User: How can a nanobody grip a site where greasy side chains lie among charged and polar ones? The target is a DUF2288 domain-containing protein from Cyanobacteriota.

Target sequence: MSDLRAELTQSVDEAEWEWLIPHVQRDAVILVTPGLSLVDVGEALASDNSQSVQQWIDEQLITKPSIDQVGKWNGDRQKRFHTLILQPFVLVQEIAA

Starting nanobody: QVQLVESGGGSVQPGESLRLSCQASGRLSDFYSLAWYRQAPGKQRELVARIVGTSILTYGDSAWGRFTISRDNTRNTVYLQMTSLNVEDTAVYYCNGKRLDLGGGLTLGEYWGRGTQVTVSS

Computed backbone of the complex, before any changes:
């Protein structure tokens, strides 16, 4: 019921890029812009809020990682991300420098 | 070309149980969200139950404590087990699935079955 958000919040973790590489290879990584709440995106995906999800896609606030981004991050495998697993996908967000 | 097909609907008496099934034409595991909705005559469509990922469950107020959603990826099927049915549960029940497609960029796909009728009457 209302515990969805609490459950998602408890599931947020941190990972290095190296740990994310296999998930990128299976097309399972969704990149969330730093200005958007990872939990808000997870909650919208997990509920009836398709309007917000579509808007974020249209505004490119959530995206597939680009080939250029992956290439750069493959050279910095210890780069850290916040992660939220929403099977089959992993939502990821760069940690602000 | 993904299709969701419901089955298991029918007529039952108050207090009885019924199990609905929804079978996907593609892999069920590709959906991050699977749900049952229902629509009674003259009413808006409402959420009955949703499973997100493998274990995140949400139940609508009308289903709380009586209905259980589950998924069986081996049989490519999502189920709705309904117990203690009453007349107010009479509705068309719809299977719903959501997936994200990353093949050509990021797109949101939402899929609905045609529905299965459940009728509870004495």
């Amino acid at each position: 019921m209302s515990d969805l958000r609490a459950e998602l919040t408890q599931s947020v973790d941190e990972a290095e890029w190296e740990w994310l590489i296999p998930h990128v290879q299976r097309d399972a990584v969704i990149l969330v812009t730093p200005g958007l709440s990872l939990v808000d995106v997870g909650e919208a995906l997990a509920s009836d809020n398709s309007q917000s999800v579509q808007q974020w896609i249209d505004e490119q606030l959530i995206t597939k990682p680009s080939i250029d981004q992956v290439g750069k991050w493959n050279g910095d495998r210890q780069k850290r991300f916040h992660t939220l697993i929403l099977q089959p996908f992993v939502l990821v967000q760069e940690i602000a420098a | 070309q993904v299709q969701l097909v419901e089955s298991g609907g029918g007529s039952v008496q108050p207090g009885e149980s019924l199990r609905l099934s929804c079978q996907a034409s593609g892999r069920l595991s590709d959906f991050y969200s699977l749900a049952w909705y229902r629509q009674a005559p003259g009413k808006q469509r409402e959420l009955v139950a949703r499973i997100v990922g493998t274990s995140i469950l949400t139940y609508g107020d009308s289903a709380w404590g009586r209905f259980t959603i589950s998924r069986d990826n081996t049989r490519n099927t999502v189920y709705l087990q309904m117990t203690s049915l009453n007349v107010e549960d009479t509705a068309v029940y719809y299977c719903n699935g959501k997936r994200l497609d990353l093949g050509g960029g990021l797109t949101l796909g939402e899929y609905w079955g045609r529905g299965t009728q459940v009728t509870v009457s004495s």

Model: It must cover nonpolar surface while giving buried polar groups partners. At the start, binder Tyr32 and Leu100 share target Phe89, binder Leu106 lies against target Ile57, and binder Tyr37 and Arg50 engage target Asp48. Numbering runs sequentially along each chain, without an antibody scheme. All structures and outcomes here are computed predictions, untested by experiment.

User: What does Y32D/G53Y do?

Model: Predicted binding is weaker than for the start. In CDR2, Tyr53 gains packing on target Leu86, Gln87 and Pro88, but CDR1's Asp32 loses target Leu45. A charge beside that greasy patch may cost more than the new ring earns.

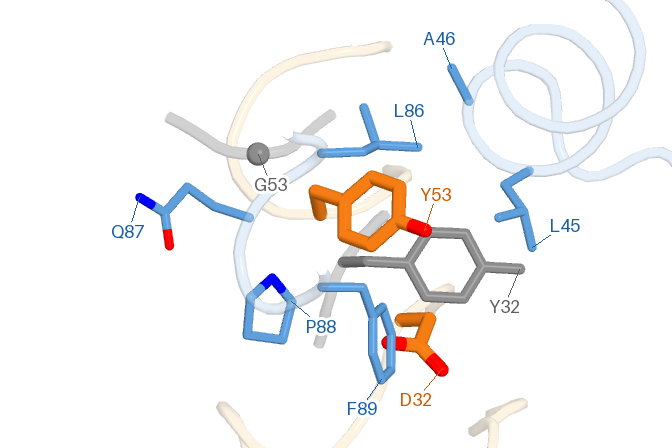
Y32D/G53Y near target Leu45, Leu86 and Phe89, with old side chains gray, new ones orange and target residues blue. The close-ups each come from a single predicted structure, whose polar contacts are dashed; the text goes by what most predictions agree on, which may be fewer bonds.

User: And V52P/Y59F, in CDR2?

Model: The mutant scores level with the start, which stays. Proline gives up valine's packing on target Ala46 and Leu86, though binder Ile56 picks up Leu86, perhaps compensating. Position 59 only grazes the target with either ring.

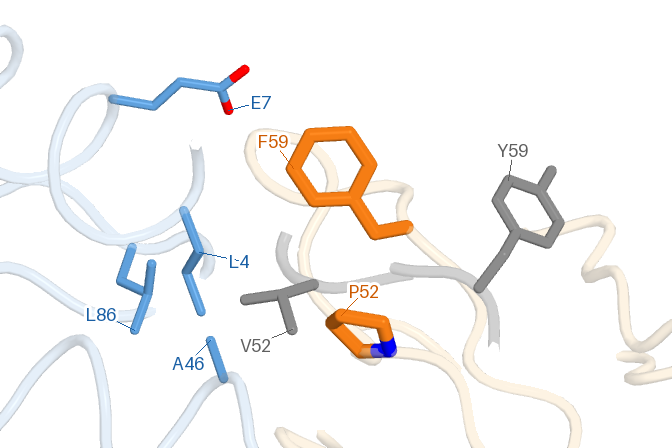
V52P/Y59F with target Leu4, Glu7, Ala46 and Leu86.

User: What about L100F, in CDR3?

Model: It is predicted to bind far more tightly and becomes the best design so far. Phenylalanine keeps leucine's contacts with target Ile30 and Phe89 and adds Leu45 and Val53. The larger ring probably fills this hydrophobic hollow more completely.

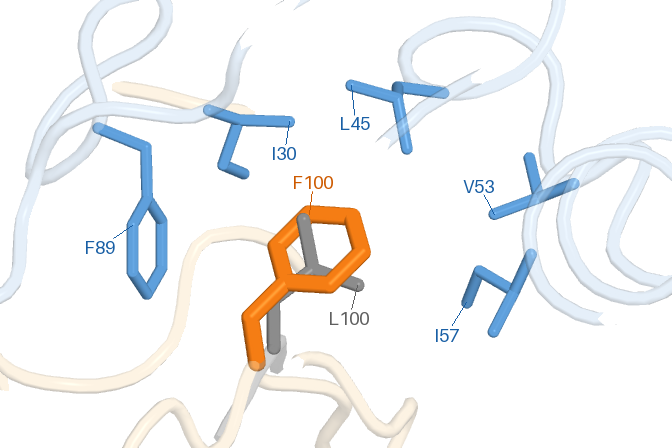
L100F among target Ile30, Leu45, Val53 and Phe89.

User: What happens with G103W/L106Y on top of that?

Model: The mutant scores far below the best design so far and is dropped. No reliable binding arrangement emerges, so contacts cannot explain it. Leu106 normally nestles against target Ile30, Ile57, Ile62 and Thr63, while Gly103 skims Lys64; either larger CDR3 side chain might crowd the site.

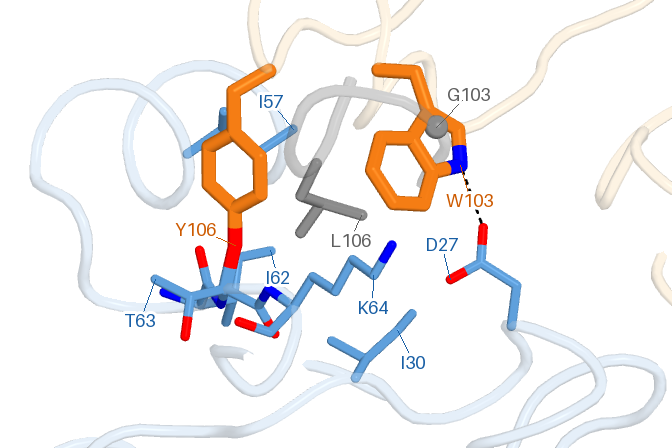
G103W/L106Y near target Ile57, Ile62 and Lys64.

User: How does I56L/F100L compare?

Model: Predicted binding is about the same, so Phe100 stays. Restoring leucine forfeits target Leu45 and Val53, while CDR2's Leu56 settles against target Leu4, Glu7 and Leu8. That packing may offset the missing ring.

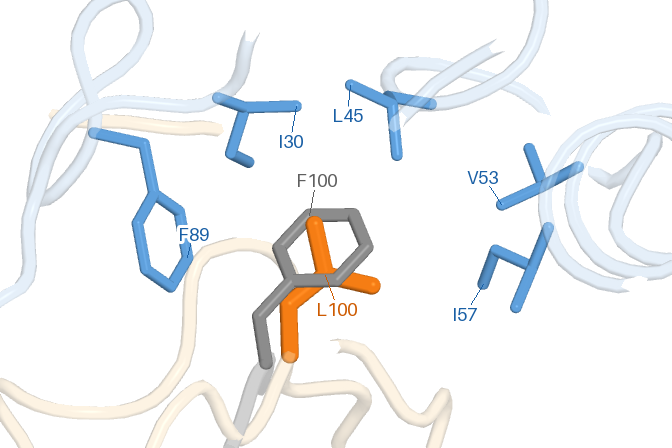
F100L with target Ile30, Leu45, Val53 and Phe89.

User: And Y32L/L106Y?

Model: The modelled interaction gets much weaker, and the mutant is discarded. Again there is no trustworthy placement. Both such mutants contain Tyr106, suggesting that leucine's aliphatic niche suits a bulky phenol poorly, although that substitution never appears alone.

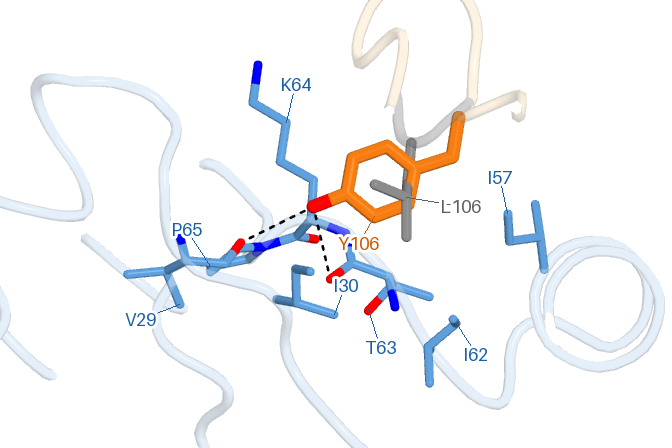
L106Y near target Ile30, Ile57, Ile62 and Thr63.

User: What comes of Y32F/T54R/F100L?

Model: It scores about even and is not adopted. Phe32 keeps tyrosine's contacts with target Leu45 and Phe89, CDR2's Arg54 loosens threonine's contact with target Gln87, and Leu100 again reaches less far. Binder Leu102 and Leu108 gain packing, but it is unclear what makes up for the smaller residue at 100.

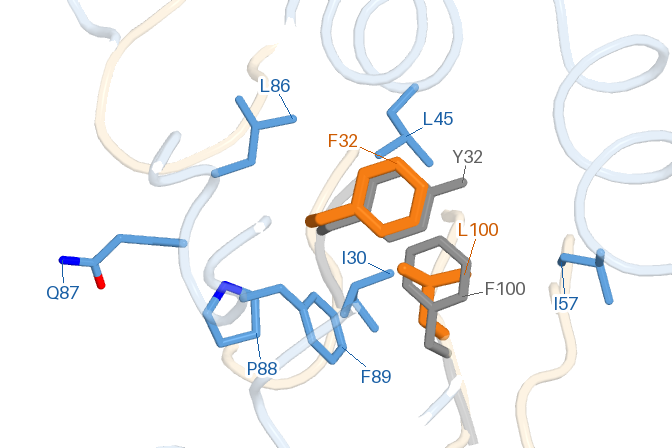
Y32F and F100L around target Ile30, Leu45 and Phe89.

User: What about D30S/F31D, in CDR1?

Model: Predicted binding hardly moves, and neither substitution is kept. Both positions merely brush the rim around target Pro88, before and after, which may explain their tolerance.

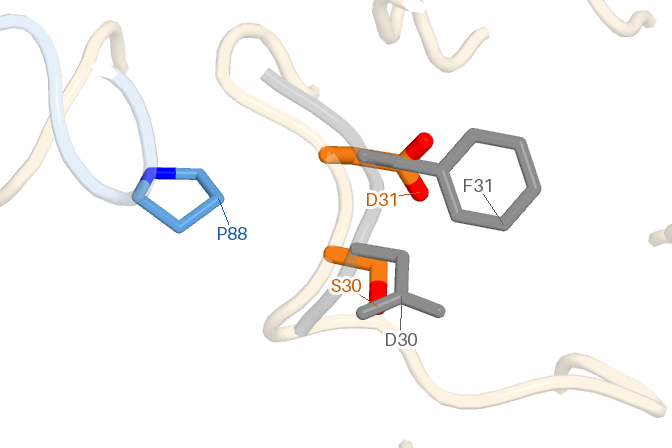
D30S/F31D beside target Pro88.

User: And K98I, in CDR3?

Model: It is predicted to bind more weakly, so lysine stays. Lys98 makes a salt bridge with target Asp48 and a hydrogen bond with target Ser50. Isoleucine can make neither, which likely accounts for the loss.

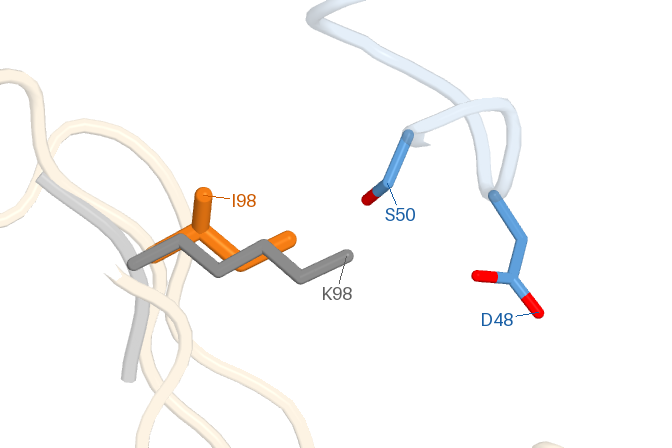
K98I with target Asp48 and Ser50.

User: How does I56P/L102I fare?

Model: Far below the best design so far, so it is set aside. Pro56 loses isoleucine's light contact with the target. In CDR3, Ile102 still lies on target Asp27 and Lys64 and adds Phe89, but the backbone hydrogen bond to Lys64 shifts to binder Gly103. These modest changes explain little; proline or a β-branched residue may strain its loop.

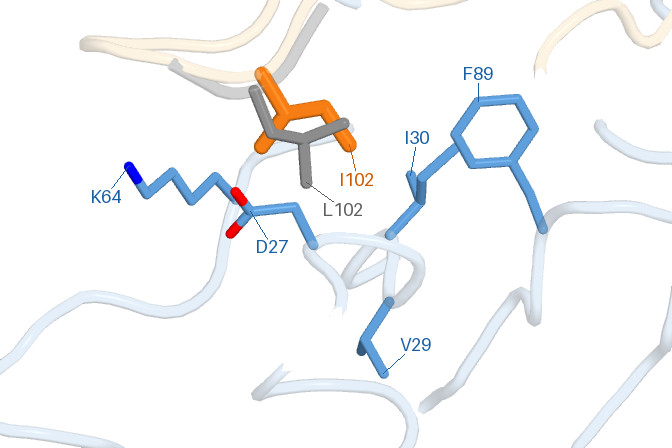
L102I near target Asp27, Lys64 and Phe89.

User: What does G53L/L102E do?

Model: The modelled interaction gets weaker, and the mutant is left behind. Leu53 gains target Ala46, Leu86 and Phe89, but Glu102 loses leucine's packing and its backbone bond to target Lys64, possibly repelled by target Asp27. Binder Tyr37 also loses its hydrogen bond to target Asp48.

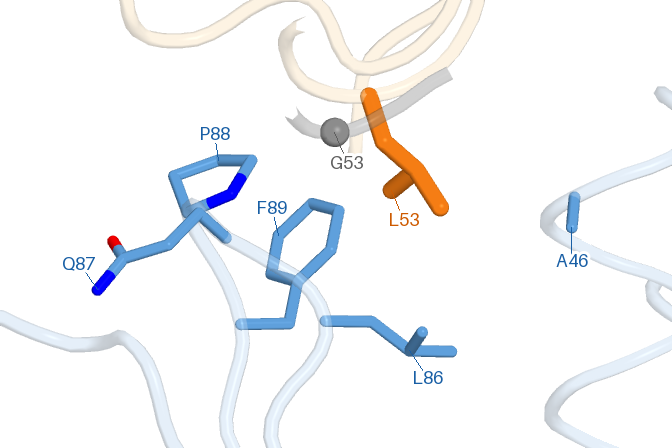
G53L with target Ala46, Leu86 and Phe89.

User: And T54L/L102Y/G105K?

Model: Predicted binding is weaker, so none is retained. Leu54 still meets target Gln87. Tyr102 keeps leucine's contacts, adds target Ile30 and hydrogen-bonds to the backbone of target Val29. Lys105 finds no steady partner. The contacts don't explain the decline, though CDR3 may need glycine's flexibility at 105.

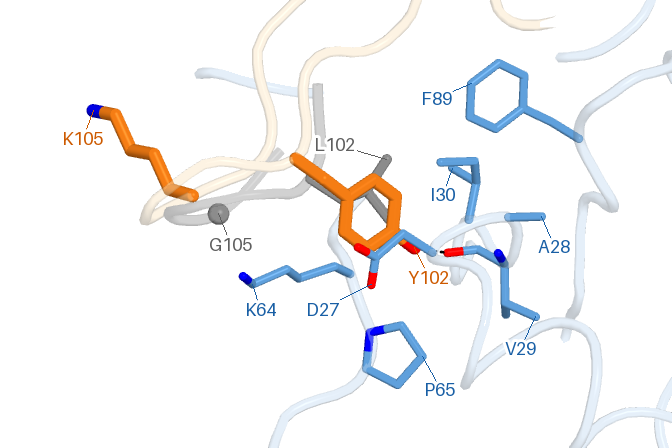
L102Y and G105K near target Asp27, Val29, Ile30 and Lys64.

User: What about I56L/F100L/G103P?

Model: It scores below the best design so far and is dropped. Leu100 now packs only against target Phe89, binder Leu106 also loses target Ile30, and Leu56 makes just glancing contact. Since I56L/F100L was neutral, Pro103 probably reshapes CDR3 unfavorably in this background.

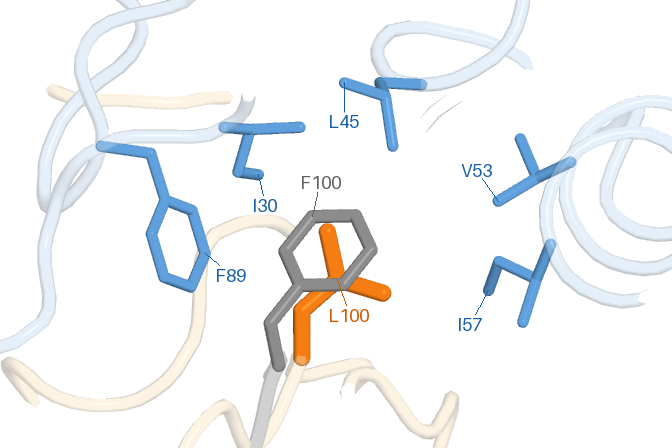
F100L beside target Ile30, Leu45 and Phe89.

User: How does S29A/Y32F, in CDR1, turn out?

Model: Predicted binding is stronger, making this the best design so far. Phe32 keeps target Leu45 and Phe89 and adds Leu86, although binder Phe100 slips off target Val53. Position 29 still only skims target Pro88. Shedding a hydroxyl may suit this greasy patch, but neither substitution is isolated.

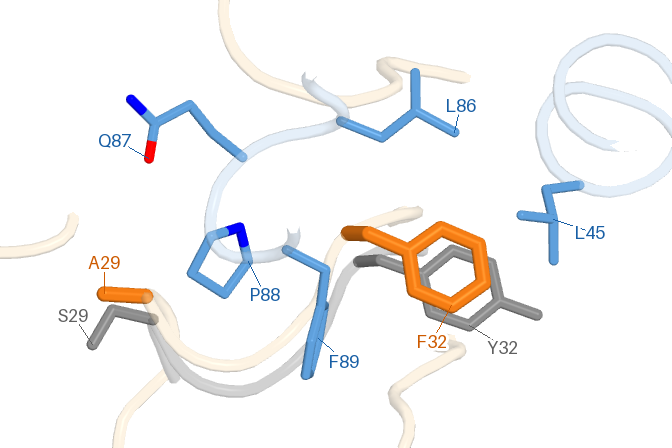
S29A/Y32F near target Leu45, Leu86, Pro88 and Phe89.

User: And S33L/R99S/G103A on that design?

Model: The modelled interaction gets stronger, and all three carry forward. CDR1's Leu33 rests against target Asp48, where serine had no steady contact. Binder Arg50 also packs on Asp48, and binder Ile56 on target Leu4 and Ala46. Positions 99 and 103 remain peripheral. A snugger fit around Asp48 may help, though the credit cannot be divided.

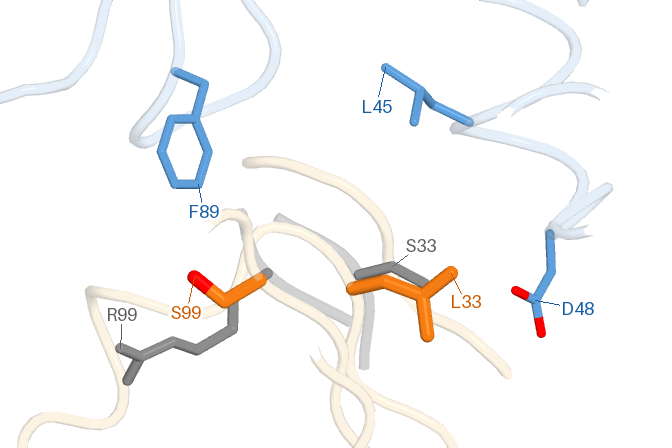
S33L and R99S with target Leu45, Asp48 and Phe89.

User: What happens with D30I/F32R?

Model: It is predicted to bind much more weakly and is not kept. Ile30 stays at the rim. Arg32 retains contact with target Leu45 and Phe89 and hydrogen-bonds to the Leu45 backbone, but brings a charge to a nonpolar patch, a plausible cost. Binder Thr54, Ile56 and Leu106 each lose packing too.

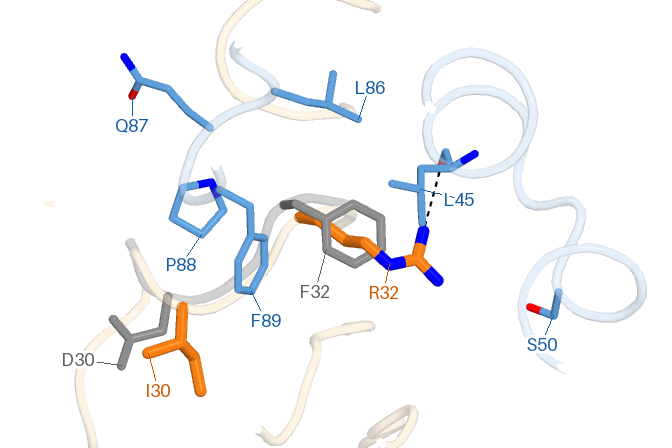
D30I/F32R near target Leu45, Pro88 and Phe89.

User: And T54L alone?

Model: Predicted binding is essentially unchanged, so threonine stays. Either side chain rests on target Gln87, and extra hydrophobicity apparently earns nothing there.

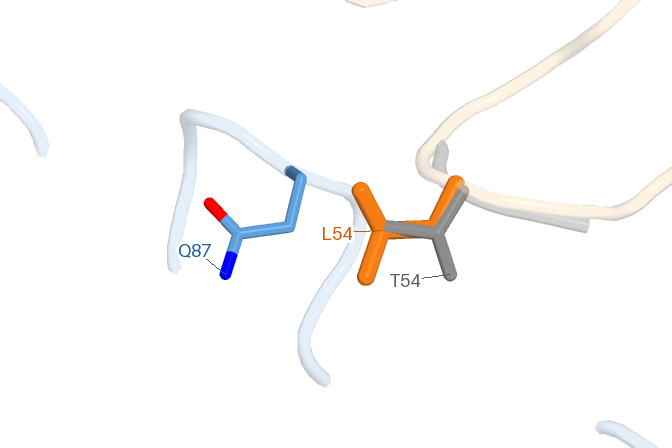
T54L beside target Gln87.

User: Which design is best overall?

Model: The one carrying S29A/Y32F/S33L/R99S/L100F/G103A. It scores far above the start, with a confidently predicted interface.

Its sequence: QVQLVESGGGSVQPGESLRLSCQASGRLADFFLLAWYRQAPGKQRELVARIVGTSILTYGDSAWGRFTISRDNTRNTVYLQMTSLNVEDTAVYYCNGKSFDLAGGLTLGEYWGRGTQVTVSS

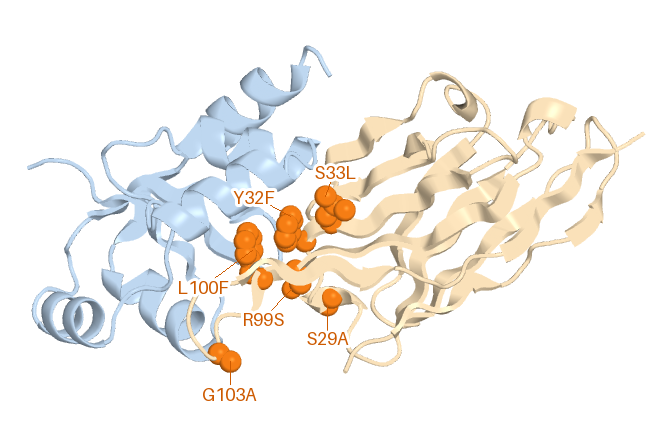
The final complex, with the target pale blue, the binder pale orange and side chains that differ from the start as orange spheres.

User: What does this target want from a binder?

Model: The predictions favor a hydrophobic core with polar anchors. Phenylalanine at binder position 100 fills the space among target Ile30, Leu45, Val53 and Phe89, although leucine keeps pace in some combinations. An uncharged ring at 32 covers target Leu45 and Phe89. Leucine suits 106, against target Ile57 and Ile62, and 102, whose backbone bonds to target Lys64. Around target Asp48, they favor Lys98 for its salt bridge, accompanied by binder Tyr37, Arg50 and Leu33.

They argue against replacing Lys98 with a greasy residue. On evidence from combined substitutions only, they also disfavor charge at 32 or 102, tyrosine at 106, and proline at 56 or 103. Extra contacts alone do not ensure stronger predicted binding.